Side-chain edits in a minibinder against a DUF192 protein

The starting design is a 66-residue minibinder that sets three helices against a DUF192 domain-containing protein from Methanosarcinales. The effects described here, like the structures behind them, are plausible but untested predictions from a structural model.

Target: MMLLKYDGTPIATHIECVTTMFRMMRGLMFRRKVPDDYAMVFVFPKPRNGSIHTLFMRFPIDVIFLNNDKIIIDIARLNPWTGYKHVRNVSYIIEMNAGVSDRYELATGTRLIFDTVATSISDQA

Starting design: DFLDGLPYSGDPEIREALPALREFVAAFRAASPRQRRRARRILETALRDDPDDLFAQMKRAGLEAV

Co-folded model of the target and the binder:
């Protein structure tokens, strides 16, 4: 399972999809690090407000907010403990290592490609 | 237990989140006073932006319990 830019460029190959309140509240909290090609994808069944804070984070992250069409509507880079971002009408949030958004030139209006239906929690361990 | 006193403790989705909230409470208890003050500021900001933010409400309640 892969996260791709609109032109098919691979951004991440280690995808963790989170759909439950338990996993959404936990996020990447307490982890020492994640692989360079890692992404956590939060999947909301209906658009809602997406608020991200970095309490108990151990490394900086790039946070990508997407609408239902999987188009980026906002991007933030957040440092541990000091980061906070609030975005309305969000369908997906993607968290990755800081720097990935620059590396792949991700911006508001960029469409991403990923399949949340084919990805199960057991397949993405 | 302070989790039983939450005003929305009967909601099944909230009950699903309780294990993560317990992790937050334990982490707040271990945190320094400076870290707890910073957490309070961030959570208060989140609740000003969205007073109905259930996750922020639960985390602030957990912080206040310590």
């Amino acid at each position: 399972m892969m996260l791709l830019k609109y032109d098919g460029t691979p951004i991440a190959t280690h995808i963790e999809c989170v759909t439950t309140m338990f996993r959404m509240m936990r996020g990447l909290m307490f982890r020492r690090k994640v692989p360079d090609d890692y992404a956590m994808v939060f999947v909301f069944p209906k658009p809602r407000n997406g608020s991200i804070h970095t309490l108990f984070m151990r490394f900086p992250i790039d946070v990508i907010f997407l609408n239902n069409d999987k188009i980026i509507i906002d991007i933030a880079r957040l440092n541990p403990w000091t980061g906070y971002k609030h975005v309305r009408n969000v369908s997906y949030i993607i968290e990755m290592n800081a720097g990935v958004s620059d590396r792949y030139e991700l911006a508001t209006g960029t469409r991403l490609i990923f399949d949340t239906v084919a990805t199960s929690i057991s397949d993405q361990a | 237990d302070f989790l039983d006193g939450l005003p929305y403790s009967g909601d099944p989705e909230i009950r699903e989140a309780l294990p993560a909230l317990r992790e937050f409470v334990a982490a707040f208890r271990a945190a320094s006073p400076r870290q707890r003050r910073r957490a309070r500021r961030i959570l208060e900001t989140a609740l000003r932006d969205d007073p109905d933010d259930l996750f922020a409400q639960m985390k602030r309640a957990g912080l206040e319990a310590v």

The binder's first helix lies along a greasy target helix bearing M21, F22 and M25, and continues toward target F30 and F56. Its second helix crosses target L55, W81 and Y84, while its third brings F55 and K59 up to target M25. Binder E23 forms a salt bridge with target R26, and binder D49 and D50 hydrogen bond to target Y84 and N49, respectively. This design is the initial running best, and all edits are to the binder.

Candidate 1 carries P19→V and D50→N, and predicted binding is greatly weakened relative to the running best. In the first helix, P19 rests against target F22, while the loop residue D50 hydrogen bonds to target N49. Valine changes the local shape and asparagine removes a negative charge, but the model cannot place this candidate reliably, and either edit could be responsible.

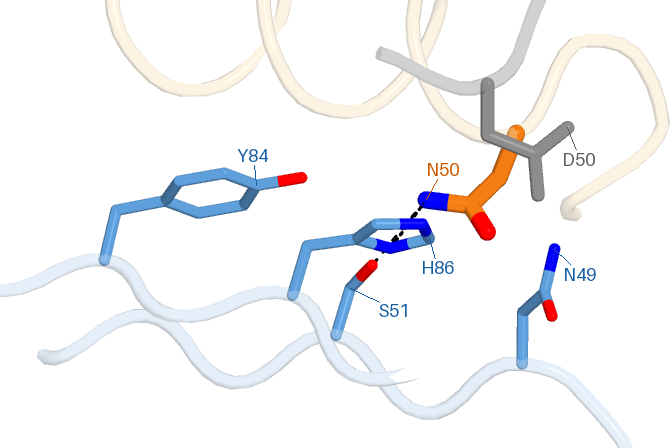
D50→N beside target N49, S51, Y84 and H86, with the old side chain gray, the new one orange and target residues blue. Each close-up shows one of several predicted models, with close polar atoms joined by dashes; only those that persist from model to model count as bonds in the text.

Candidate 2 combines D4→E, S9→G and I42→T, which together are predicted to be favorable for binding. Loop positions 4 and 9 make no consistent target contact before or after. In the second helix, I42 lies against target H53 and Y84, whereas T42 lies against H53 and L55. The smaller, more polar threonine may fit more easily beside the histidine, though its share of the gain is unknown. All three edits enter the running best.

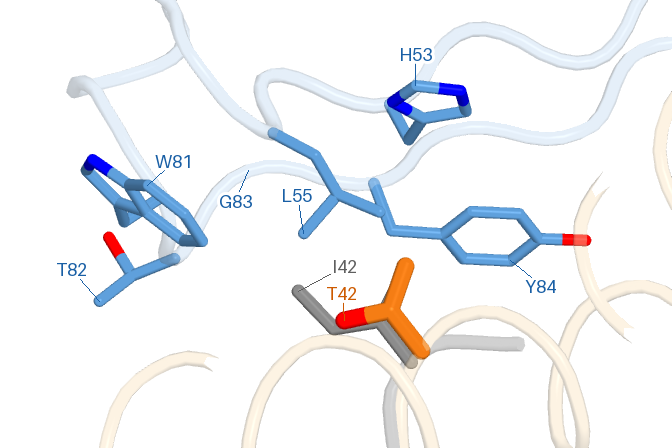
I42→T among target H53, L55, W81 and Y84.

Candidate 3 introduces A27→W, F55→I and K59→N, and the expected effect on affinity is strongly detrimental. In the running best, A27 sits against target F30 and F56, binder F55 covers target M21, M24 and M25, and K59 hydrogen bonds to target H53. No dependable arrangement emerges after the edits. Tryptophan may crowd the alanine's site, or the shorter residues in the third helix may fall short of their partners.

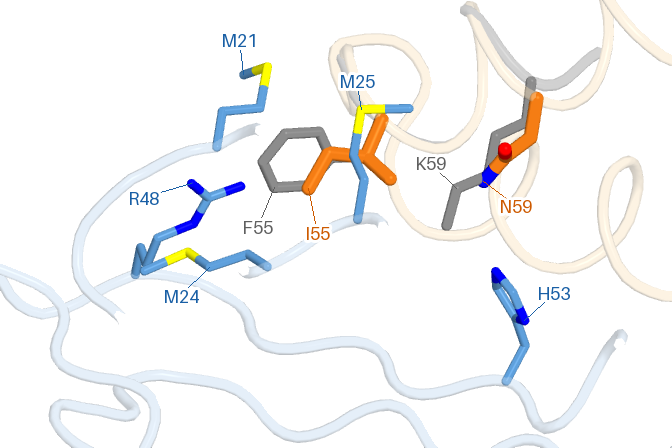
F55→I and K59→N near target M21, M24, M25 and H53.

Candidate 4, with E16→Y alone, is likely a much poorer binder than the running best. E16, in the first helix, touches target T20 just before the target's own helix begins. An acidic side chain suits the exposed backbone amides at the start of a helix, and a bulky ring may not. This remains an inference, since the tyrosine's placement is uncertain.

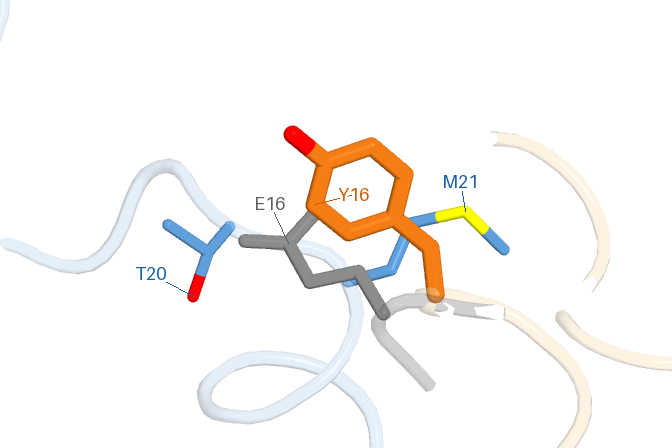
E16→Y near target T20 and M21, with the candidate overlaid on the earlier design's pose.

For candidate 5, carrying L54→F, predicted association is strongly disfavored relative to the running best. Both side chains reach target M21 from the third helix. With phenylalanine, however, binder A17 loses target M21, binder F24 loses target F56, and binder T42 loses target H53. Although other contacts appear, the larger ring seems to disturb the fit of the neighboring helices.

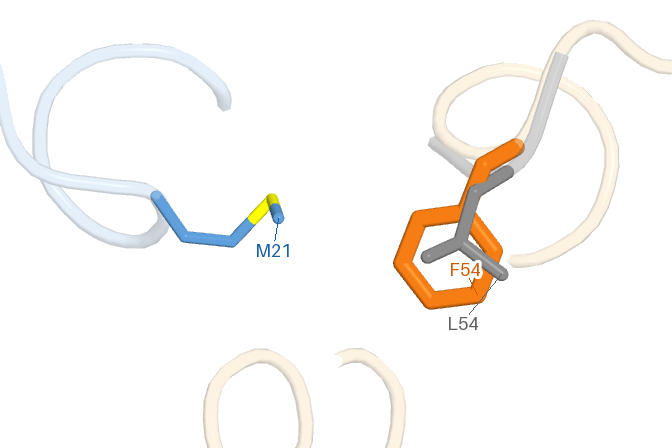
L54→F beside target M21.

Carrying E13→V and Q35→E, candidate 6 forms a modelled complex that appears far less stable than the running best. Position 13 in the first helix still touches target M21, and position 35 in the second still touches target W81. The edits move a negative charge and introduce a valine, which is a weaker helix former, but the largely preserved contacts do not explain the decline.

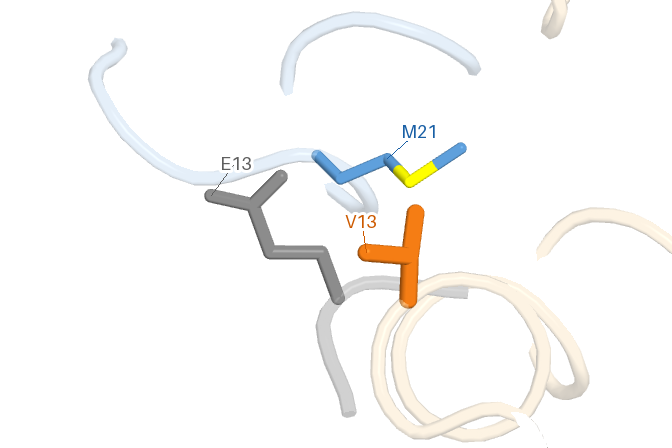
E13→V beside target M21.

Candidate 7 carries L21→F, R38→K and D49→S, and computed binding is much weaker than for the running best. The binder shifts on the target. Its L21 grazes target M25, whereas the phenylalanine finds no consistent partner. K38 keeps the arginine's contact with target W81. At the end of the second helix, S49 still touches target Y84 but loses the aspartate's hydrogen bond to it and the contact with target H86. Serine's short reach may contribute, though the edits cannot be separated.

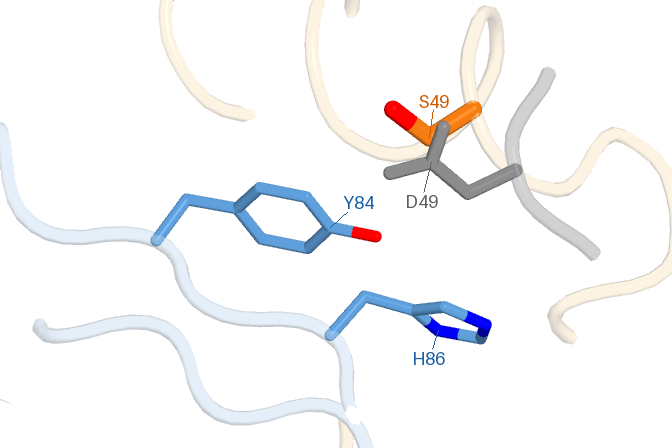
D49→S beside target Y84 and H86.

Candidate 8 combines E23→I, A46→R and F55→N, with essentially no predicted effect on binding. Position 23 trades its salt bridge with target R26 for a nonpolar contact with target F30. R46 keeps the alanine's contact with target Y84 and extends to target S51. Binder N55 retains only M25 of the target's methionine patch, while binder E16 gains hydrogen bonds to target T20 and the backbone of F22. Gains and losses may cancel, and the running best stands.

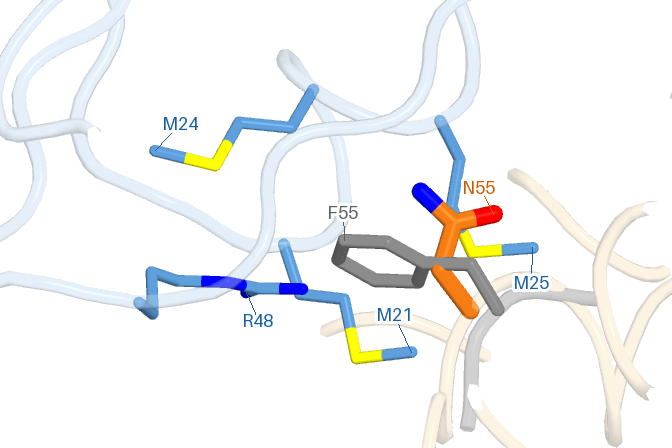
F55→N near target M21, M24 and M25.

Candidate 9 introduces F55→M alone, and the expected effect on affinity is beneficial. Like the phenylalanine, the new side chain meets target M21, M24 and M25, although binder A20 loses touch with M25. Since position 55 keeps the same partners, the advantage may lie in shape: a flexible methionine can preserve the nonpolar coverage while settling more readily than a rigid ring. F55→M joins the running best.

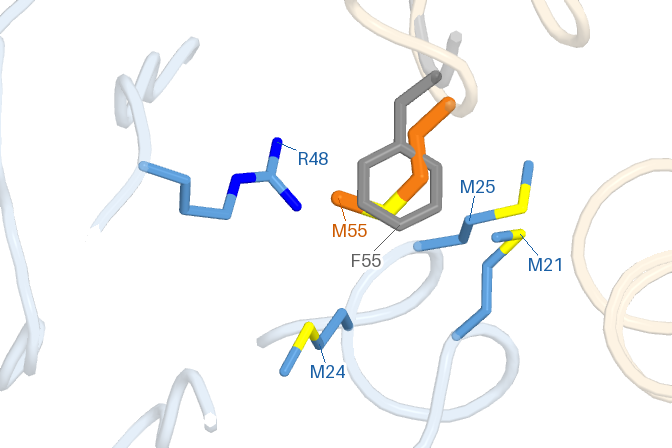
F55→M against target M21, M24 and M25.

Candidate 10, with K59→M alone, is likely a far poorer binder than the running best. From the third helix, K59 lies along target M25 and hydrogen bonds to its backbone and to target H53. Methionine cannot replace those bonds, and here it leaves M25 for target M29, H53, L55 and F56. Binder T42 also loses target H53. In this setting, the new nonpolar contacts apparently do not make up for the lysine's.

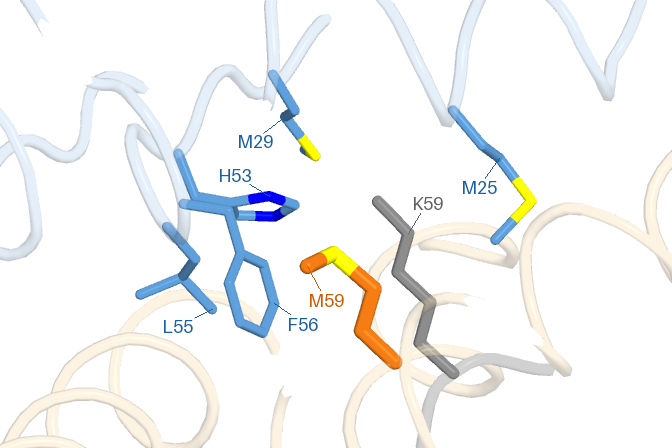
K59→M among target M25, M29, H53, L55 and F56.

For candidate 11, carrying Q35→V, A46→I and M58→R, computed association is heavily disfavored relative to the running best. V35 remains against target W81. I46 adds target H53 to the alanine's contact with Y84, while nearby binder D49 loses its hydrogen bond to Y84 and its contact with target H86. In the third helix, M58 touches target M25, but R58 has no lasting partner. A displaced aspartate and a charge beside the greasy patch are both possible causes.

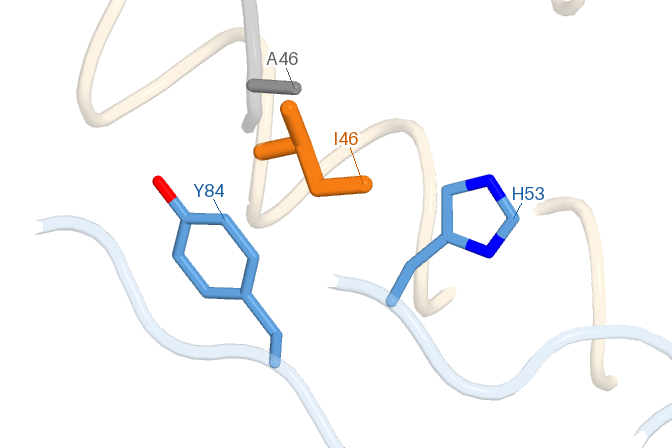
A46→I beside target H53 and Y84.

Carrying D53→E, candidate 12 gives a predicted complex that appears much less stable than the running best. Binder D53 lies in the loop before the third helix and only brushes target R48 and S51. The edit keeps the charge and adds one methylene, yet the model no longer settles on a binding arrangement. Such slight contacts do not explain this, but aspartate often caps the start of a helix, a job glutamate does less well.

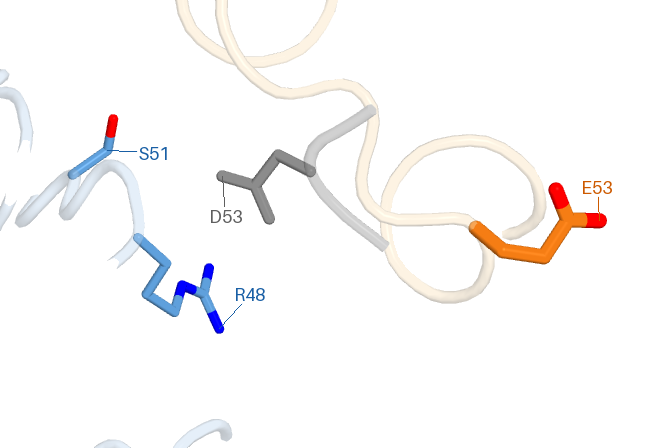
D53→E near target R48 and S51, with the candidate overlaid on the earlier design's pose.

Candidate 13 carries A20→L and L21→I in the first helix, and predicted binding falls far below the running best. Position 20 extends its reach from target F22 to M25 and R26 as well. Meanwhile, position 21 loses target M25, binder P19 loses target F22, and binder F24 loses target L55. The larger leucine may wedge the helices apart, or the branched isoleucine may fit poorly.

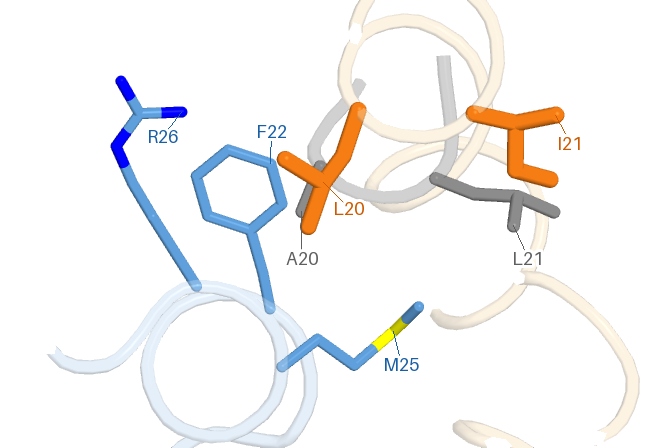
A20→L and L21→I near target F22, M25 and R26.

Candidate 14 combines F28→Y and K59→M, a pair predicted to be favorable for binding. Position 28, in the first helix, only skims target F56 with either ring. M59 again gives up the lysine's hydrogen bonds, but now stays against target M25. Binder A20 regains M25 and binder M58 reaches target M21, although T42 loses target H53. Because this candidate differs from candidate 10 only by F28→Y, the tyrosine is what reverses the outcome of K59→M. Its own target contact does not show how, and it may act through the arrangement of the binder's helices. Both edits enter the running best.

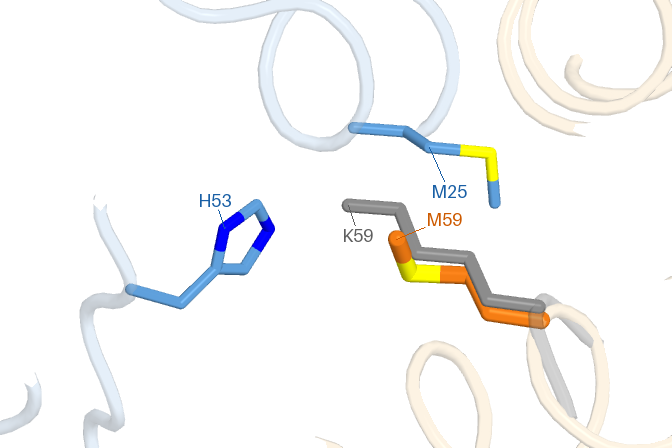
K59→M near target M25 and H53.

Candidate 15 introduces T42→L, T45→F and D50→T, and the expected effect on affinity is sharply detrimental. L42 adds target H53 to the threonine's contact with target L55. F45 stays against target Y84 and gains a backbone hydrogen bond with it, but binder A46 loses Y84. T50 touches target N49 without the aspartate's hydrogen bond. Extra bulk on the second helix or the lost polar link may outweigh the gains, which include a salt bridge between binder D53 and target R48.

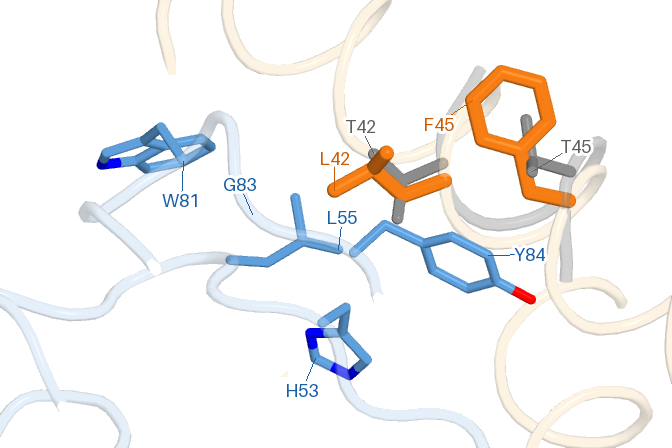
T42→L and T45→F near target H53, L55, W81 and Y84.

Candidate 16, with F2→Y, is likely on par with the running best as a binder. Neither residue engages the target consistently from the N-terminal loop, so the added hydroxyl has little opportunity to matter. The edit is not kept.

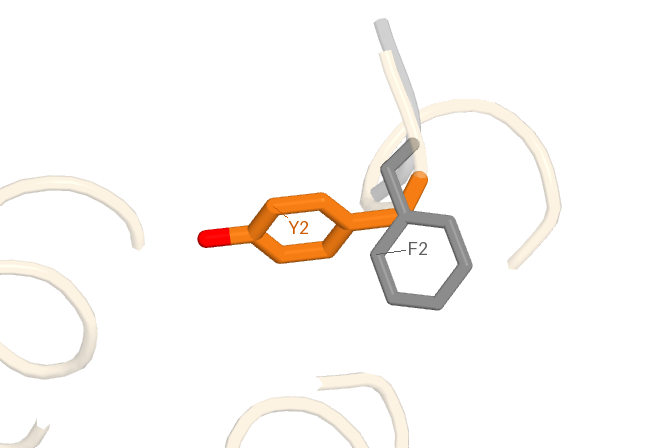
F2→Y, with no target residue close enough to be drawn.

The best design overall is candidate 14, which carries D4→E, S9→G, F28→Y, I42→T, F55→M and K59→M. It is predicted to bind far better than the starting design, and its interface is modelled with confidence.

Final design: DFLEGLPYGGDPEIREALPALREFVAAYRAASPRQRRRARRTLETALRDDPDDLMAQMMRAGLEAV

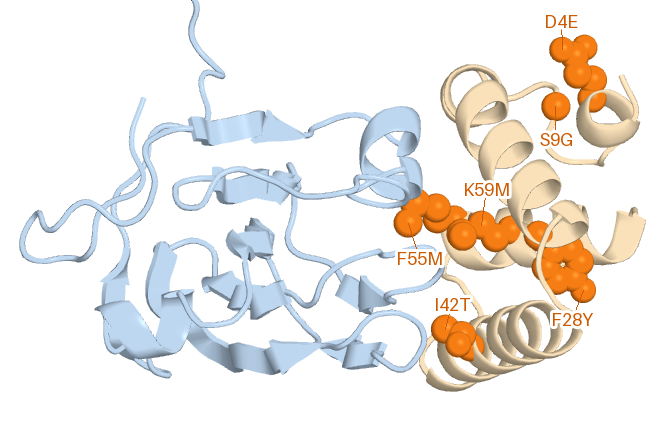
The whole final complex, with the target pale blue, the binder pale orange and the side chains that differ from the start as orange spheres.

For this target, the predictions favor flexible nonpolar side chains over the patch formed by its M21, M24 and M25. Binder L21, L54, M55, M58 and M59 supply this cover, with M59 favored only in the company of Y28. Along the first helix, compact A17, P19, A20 and A27 fit against target M21, F22, M25 and F30, while binder F24 spans target M29, L55 and F56. Small residues at binder positions 39, 42, 45 and 46 accommodate target L55 and Y84, and binder Q35 and R38 lie against target W81.

Around these surfaces, the predictions favor keeping binder E16 at the start of the target helix, D49 at target Y84 and H86, D50 at target N49, and D53 in its loop. The salt bridge from binder E23 to target R26 persists, but appears replaceable alongside other edits. The single edits to avoid are aromatic rings at binder positions 16 and 54, glutamate at 53, and methionine at 59 without Y28. Added bulk at 20, 27, 42 or 45 and a charge at 58 also look unpromising, though these were tried only in combination.